The target was a DUF7768 domain-containing protein.

Target sequence: MINMAFEHKENEMKSRKLVYTASSKHFAYFKDHVSKFVIEQGYAPVSPWGVPYFMLDTVERNSLRETNNTYVEKADEVWAFGPISDGVLAEVLLAKKSKKPVKFFKIIKSRDIKEISKDEVEFEDGLEKHRNEL

Starting minibinder sequence: SIIKYLAFLFETLYIGAKHIAENAEDEEDIKEVKDIIKKMKKIYYQLKKLGASPELLEKYKKLIGI

Predicted structure:
């Protein structure tokens, strides 16, 4: 392990494009690995699992949906990770309607995430019929 | 509810562990799966203490092999 003292320096404002990291709740285990991957690609991630993960059944559902939609609307790009759920599908379609770039990724394991084409995307049960909408 | 939250957390861990195990290649992957199973066991006993339904507890017990 490298043990380096943190050095505070004056903020030289380099900004990154913002990426909303859409993923099914069933793959929420990987949320931190996804965010790390996005940072390593040179982007700034915003994850749905930082806020709504702890608020299941404690926050009104439409308010959570509006929060996630706001992330989609404010992000520069939307990146979908893992199989497409109902919620992720809605977010991808909103991104496309807003003319935002959309990319798809497969989570192979914690440290192995790869970009894939929309033809390679997996869907949660019953959603495969929506492939042509991606 | 606390029971709903713990059940969600348990199932999230199970899906993560299963996915890693199916793609495991080295000792680090195996260790990660074992660590997840330990967390799942702790959550199972918390659910039992909180009075989660017998049906839920039986389902989860099978998933962790106890």
């Amino acid at each position: 392990m490298i043990n380096m003292a943190f050095e505070h320096k004056e903020n030289e404002m380099k900004s990154r494009k913002l990426v909303y990291t859409a993923s099914s709740k069933h793959f929420a285990y990987f949320k931190d690995h996804v965010s790390k991957f996005v940072i390593e690609q040179g982007y700034a991630p915003v994850s749905p699992w930082g806020v709504p993960y702890f608020m299941l059944d404690t926050v009104e559902r439409n308010s959570l949906r509006e929060t996630n939609n706001t992330y989609v609307e404010k992000a520069d790009e939307v990146w979908a990770f893992g199989p497409i759920s109902d919620g992720v599908l809605a977010e991808v379609l909103l991104a496309k309607k807003s003319k935002k770039p959309v990319k798809f990724f497969k989570i192979i394991k914690s440290r192995d995430i790869k970009e894939i084409s929309k033809d390679e995307v997996e869907f949660e049960d019953g959603l495969e019929k929506h492939r042509n909408e991606l | 509810s606390i029971i709903k939250y713990l059940a969600f957390l348990f199932e999230t861990l199970y899906i993560g562990a299963k996915h890693i195990a199916e793609n495991a290649e080295d000792e680090e992957d195996i260790k990660e799966v074992k660590d997840i199973i330990k967390k799942m066991k702790k959550i199972y006993y918390q659910l039992k203490k909180l009075g989660a339904s017998p049906e839920l507890l039986e389902k989860y017990k099978k998933l962790i092999g106890i």

All structures and binding effects described here were computed, and none was measured.

The first step was Gly16→Ala, in the binder's first helix, where glycine had only grazed target Tyr29 and Phe30. The predicted interaction gained strength over the starting design. Alanine packed against both aromatic residues, so its methyl group probably filled a small gap, and its greater helix propensity may also have helped. This variant became the running best.

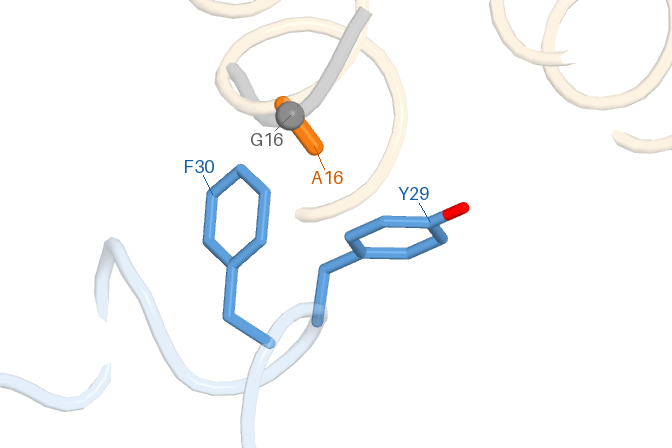
Gly16→Ala beside target Tyr29 and Phe30, with the old residue in gray, the new side chain in orange and target residues in blue. In every panel, a dashed line is a polar contact in that particular model; the text counts only contacts that most of the models share.

Step 2 introduced His19→Leu one turn further along. The histidine had rested on target Phe27 and Phe30 and hydrogen-bonded to the backbone of target Ile107 and Ile108. The computed outcome for binding was an improvement. Leucine packed against target Phe30, Ile107 and Ile108, while binder Ile15 gained contact with target Phe27. A nonpolar side chain apparently suited this hydrophobic patch well enough to outweigh the lost hydrogen bonds. The mutation was carried forward.

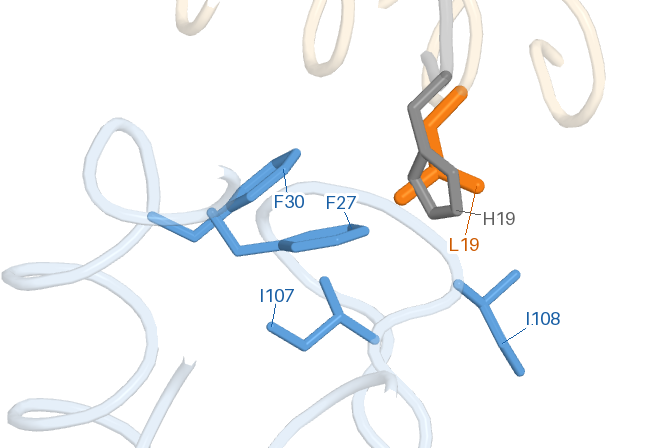
His19→Leu with target Phe27, Phe30, Ile107 and Ile108.

Step 3 made Ile2→Leu at the start of the first helix, where isoleucine had no lasting contact with the target. The binder's predicted affinity was preserved. Leucine likewise formed no stable contact, which probably explained why this conservative exchange mattered little. Ile2 was retained.

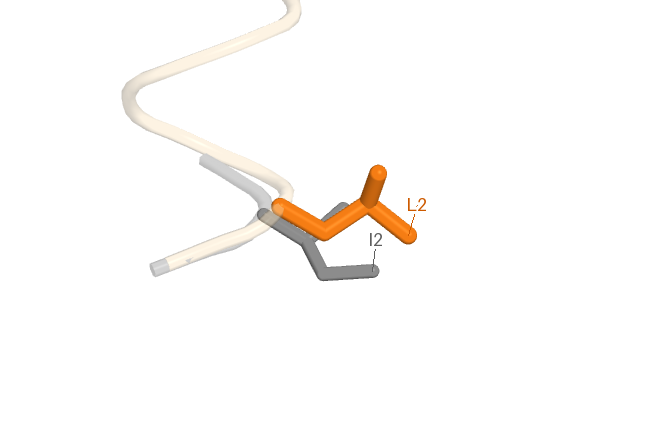
Ile2→Leu, with no target residue near enough to be drawn.

Step 4, Ala16→Val, replaced the first-helix alanine that lay against target Tyr29 and Phe30. With valine in place, the binder was predicted to underperform the running best by a wide margin. Valine touched the same residues, so the contacts alone did not explain the loss. The space may have accommodated a methyl group but not a β-branched side chain, which is also less suited to a helix. Ala16 stayed.

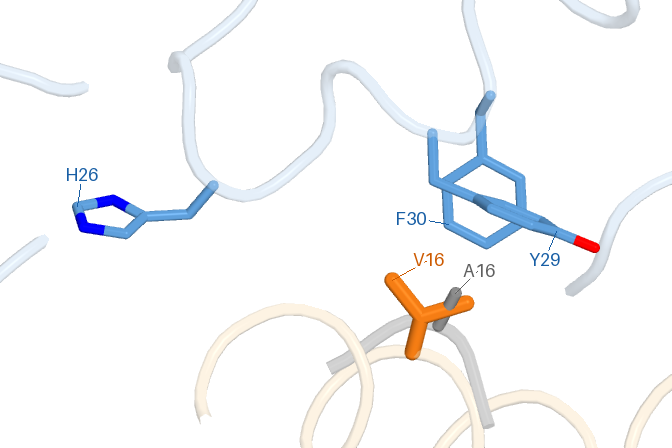
Ala16→Val with target His26, Tyr29 and Phe30.

Step 5 made Glu32→Asn in the second helix, where glutamate had hydrogen-bonded to target Tyr29 and Ser110. The variant was modelled as likely to bind far more loosely than the running best. Asparagine kept the bond to Ser110 but lost that to Tyr29, and binder Asp29 stopped packing against target Lys109. The shorter, neutral side chain probably could not bridge both hydroxyl groups, and the mutation was discarded.

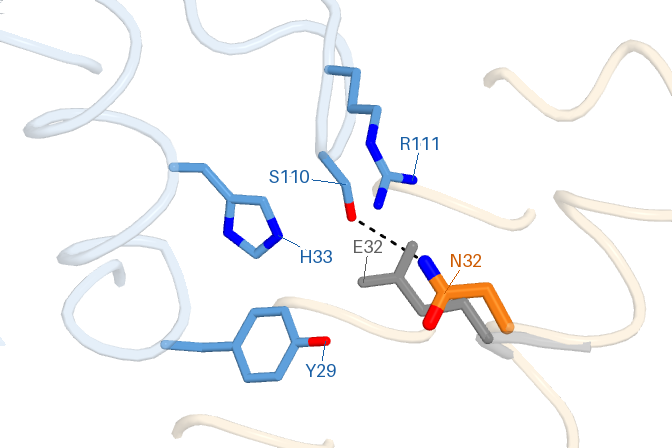
Glu32→Asn with target Tyr29, His33, Ser110 and Arg111.

Step 6 combined Asp29→Glu and Ile36→Val, both in the second helix. The aspartate had packed against target Lys109 and formed a salt bridge with it, and the isoleucine had leaned on target Tyr29. The computed interaction lost strength against the running best. Both new residues kept these contacts, and binder Ile20 even gained one with target Tyr29, leaving no evident cause. A longer acid or a smaller hydrophobe might have fitted less snugly, but their effects were not separated. Neither was kept.

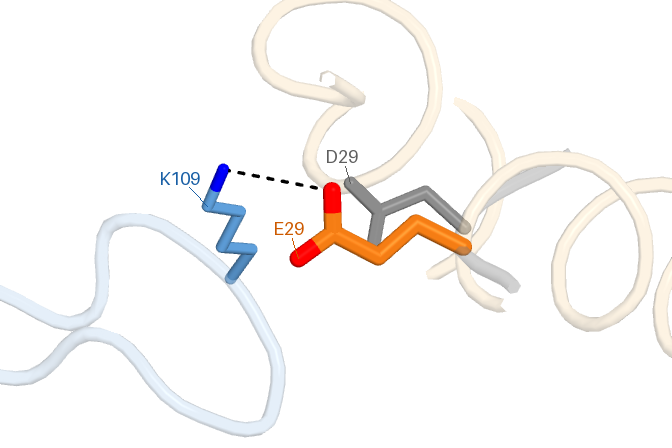
Asp29→Glu beside target Lys109.

Step 7 paired Tyr5→Met in the first helix with Glu32→Pro in the second. The tyrosine had lain against target Phe54 and Leu56, and the glutamate had bonded to target Tyr29 and Ser110. The predicted outcome for binding was a steep decline. The binder could not be placed reliably on the target, so no new contacts were assigned. Proline cannot make glutamate's side-chain hydrogen bonds and may have distorted the helix, although loss of the aromatic ring at position 5 could also have contributed. Both mutations were dropped.

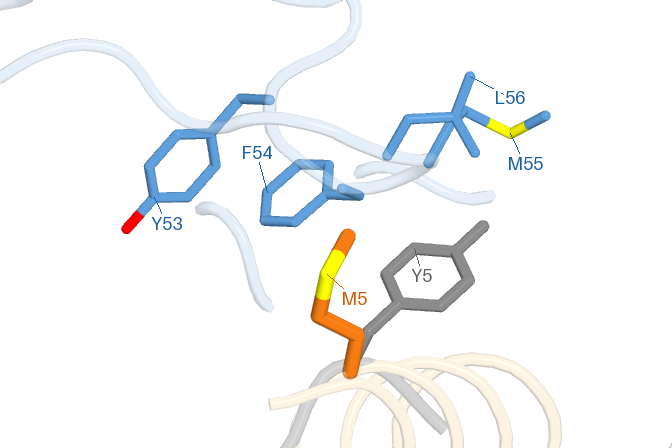
Tyr5→Met with target Tyr53, Phe54, Met55 and Leu56.

Step 8 brought Phe8→Trp and Ile15→His into the first helix. The phenylalanine had contacted target Lys25, and the isoleucine target His26 and Phe27. Where both mutations were made, predicted affinity fell. Tryptophan hydrogen-bonded to the backbone of target Lys25 and packed against target Lys25, Ala28, Pro52 and Met55, while histidine kept His26 but lost Phe27. Binder Ser1 also gained a backbone hydrogen bond with target Leu56, and binder Lys4 engaged target Phe54 and Met55. The added contacts did not account for the decline, which could have reflected either the bulky indole or the polar histidine. The pair was set aside.

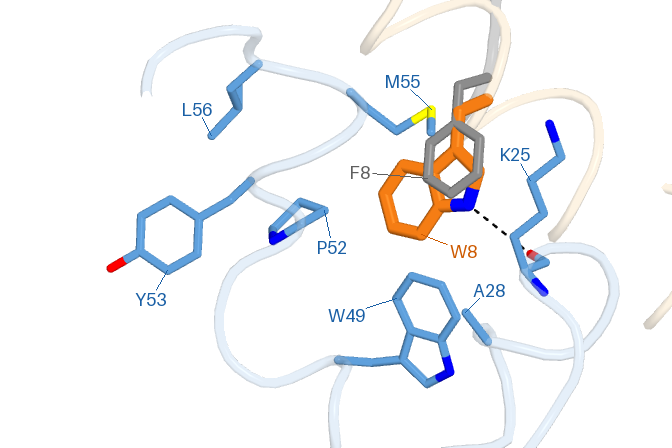
Phe8→Trp among target residues including Lys25, Ala28, Pro52 and Met55.

Step 9 was Leu19→Trp, at the first-helix leucine nestled against target Phe30, Ile107 and Ile108. With tryptophan in place, the binder was expected to fall far short of the running best. No dependable bound structure emerged. The indole was plausibly too large for a site that had accepted histidine and favored leucine, and Leu19 remained.

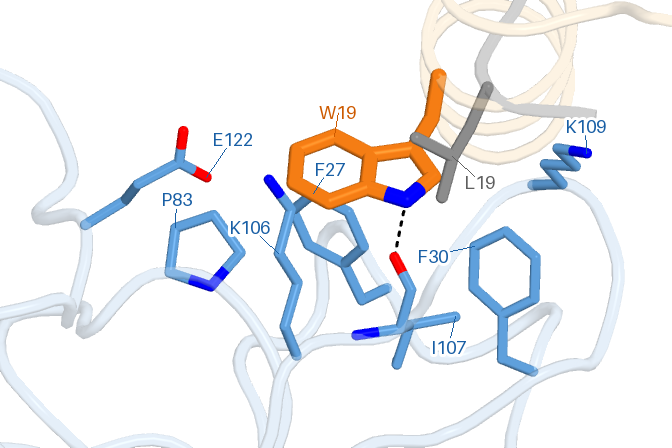
Leu19→Trp among target residues including Phe27, Phe30, Ile107 and Lys109.

Step 10 made Glu28→Asn early in the second helix, where glutamate had only brushed target Arg111. Predicted binding was on par with the running best. Asparagine had no persistent target contact, suggesting that the glancing approach of opposite charges had contributed little. The running best was unchanged.

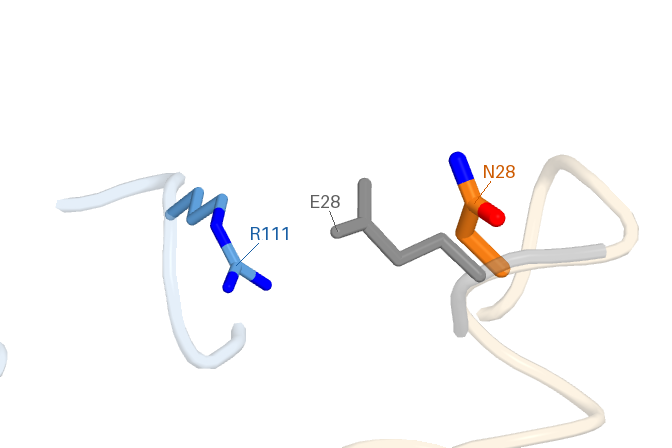
Glu28→Asn near target Arg111.

Step 11, Glu32→Arg, reversed the charge of the second-helix residue that hydrogen-bonded to target Tyr29 and Ser110. The modelled interaction lost a great deal of strength against the running best. Arginine bonded to and packed against Ser110, but lost Tyr29 and brought its positive charge close to target Arg111. Binder Asp29 again stopped packing against target Lys109. Repulsion may have added to the cost, though the similar result with neutral asparagine pointed to the contacts that both variants lost. Glu32 was retained.

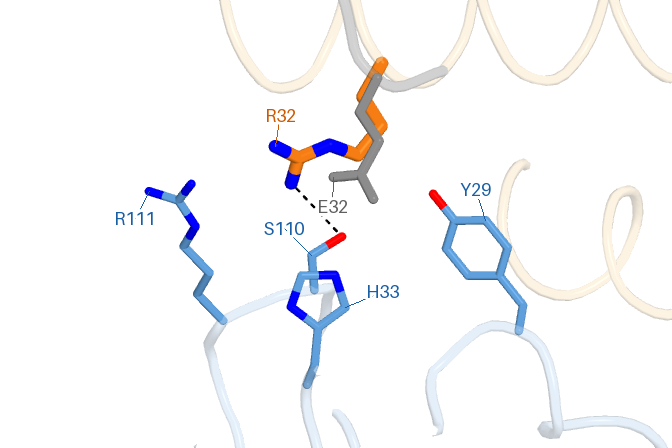
Glu32→Arg with target Tyr29, His33, Ser110 and Arg111.

Step 12 introduced Glu28→Gln at the second-helix position that lightly touched target Arg111. The computed outcome for binding was essentially no change. Glutamine made the same marginal contact, again implying that a negative charge was dispensable here. The mutation was not adopted.

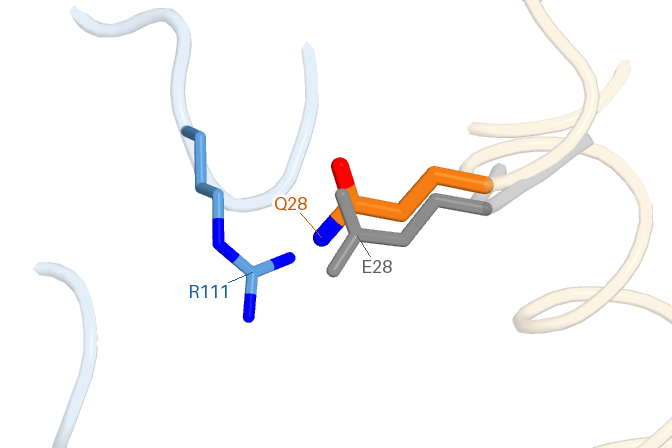
Glu28→Gln near target Arg111.

Step 13 combined Glu25→Lys, in the loop between the first two helices, with Glu28→Lys. Binder Glu25 had formed a salt bridge with target Lys109, while Glu28 had skimmed target Arg111. With both charges reversed, predicted affinity held about steady. The new lysines made only faint contact with those same partners. These peripheral side chains could probably turn toward solvent and avoid repulsion, and the salt bridge from position 25 appeared nonessential. Neither mutation was carried forward.

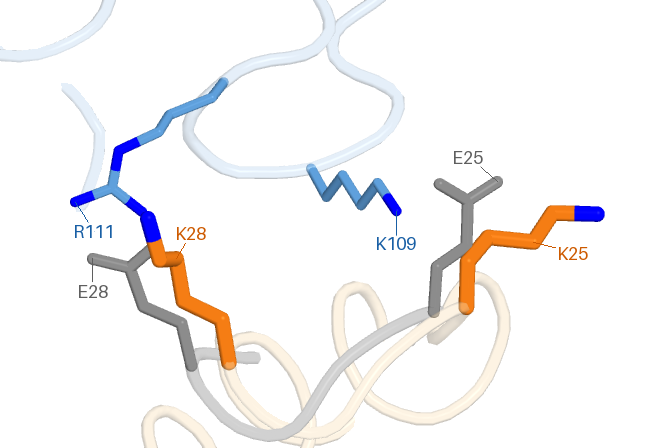
Glu25→Lys and Glu28→Lys with target Lys109 and Arg111.

Step 14 made Ile15→Val in the first helix, where isoleucine had packed against target His26 and Phe27. With valine in place, the binder roughly matched the running best in predicted binding. Valine lost His26 but kept Phe27, suggesting that hydrophobic contact with the phenylalanine was sufficient at this position. Ile15 stayed.

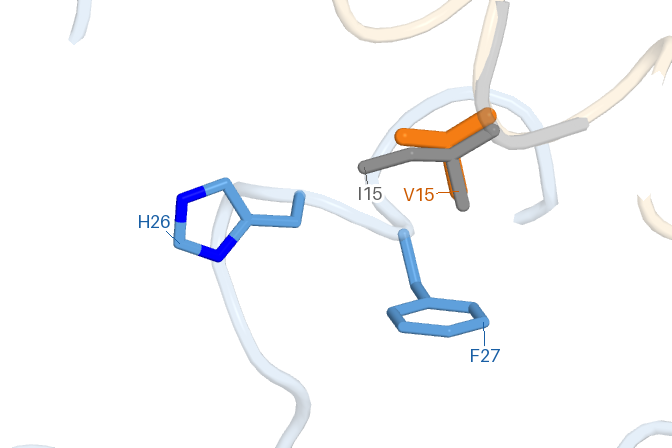
Ile15→Val with target His26 and Phe27.

Step 15 paired Phe8→Lys in the first helix with Asp29→Gly in the second. The phenylalanine had rested on target Lys25, and the aspartate had held target Lys109 through packing and a salt bridge. The variant was computed as likely to bind much more loosely than the running best. Its position on the target was too uncertain for contacts to be read. Lysine may have placed a like charge near target Lys25, while glycine removed an acid and may have loosened the helix. Either could have been responsible, and both were discarded.

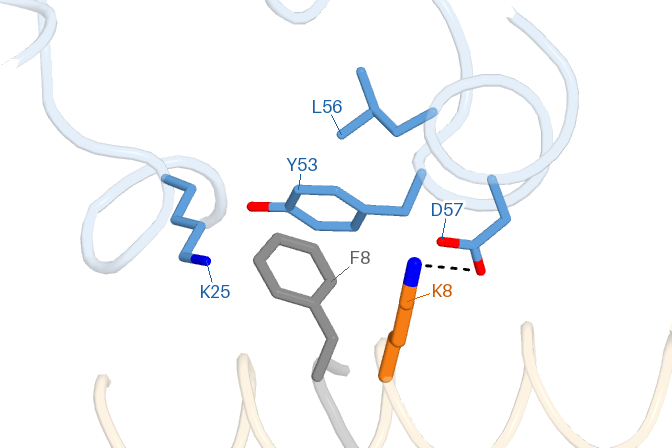
Phe8→Lys with target Lys25, Tyr53, Leu56 and Asp57.

Step 16 combined Leu13→His in the first helix with Glu25→Thr in the loop. The leucine had lain against target Tyr29, and the glutamate had formed a salt bridge with target Lys109. The predicted interaction gained strength over the running best. Histidine still packed against Tyr29, and threonine replaced the salt bridge with a hydrogen bond to Lys109. The imidazole may have suited the partly polar tyrosine, or threonine may have settled the loop, but neither mutation was tested alone. Both were kept.

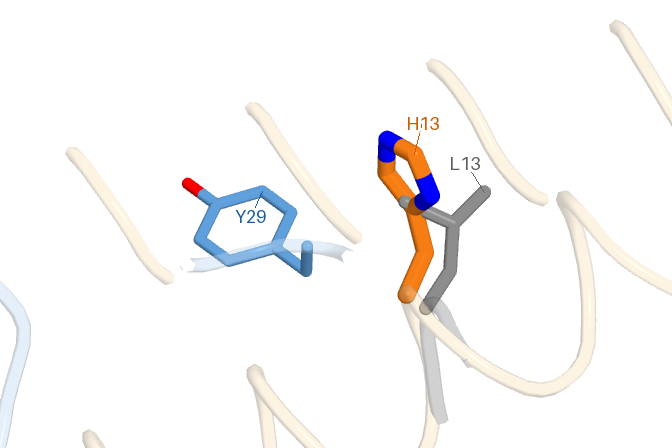
Leu13→His beside target Tyr29.

The best design overall carried Leu13→His, Gly16→Ala, His19→Leu and Glu25→Thr. It was predicted to bind far better than the starting design, and its interface was modelled with confidence.

Final sequence: SIIKYLAFLFETHYIAAKLIAENATDEEDIKEVKDIIKKMKKIYYQLKKLGASPELLEKYKKLIGI

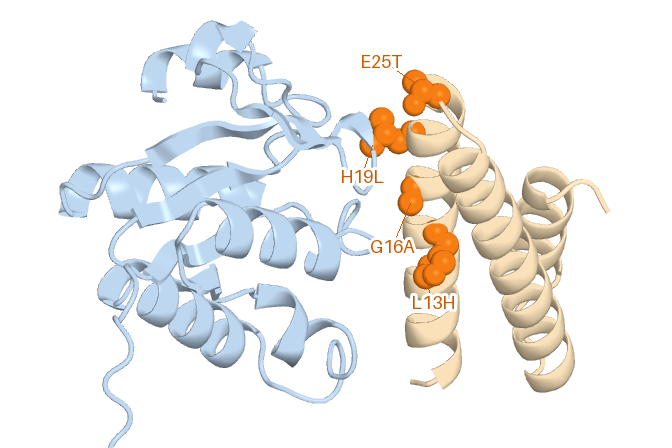
The whole final complex, with the target in pale blue, the binder in pale orange and the side chains that differ from the start as orange spheres.

The predictions favored a binder that met the target's aromatic loop with closely sized side chains. Alanine at binder position 16 suited target Tyr29 and Phe30, and leucine at 19 suited target Phe30, Ile107 and Ile108. Either isoleucine or valine at 15 served against target Phe27. The clearest polar preference was for glutamate at binder position 32, bridging target Tyr29 and Ser110. Histidine at 13 and threonine at 25 were favored as a pair. Keeping binder Tyr5, Phe8, Asp29 and Ile36 was also favored, though only on evidence from double mutations, whereas positions 2 and 28 tolerated every substitution tried.

The predictions disfavored valine at binder position 16, tryptophan at 19, and every replacement tried for Glu32. Additional contacts did not by themselves improve computed binding, which responded best to modest hydrophobic side chains at the center of the interface and an intact set of glutamate hydrogen bonds beside them.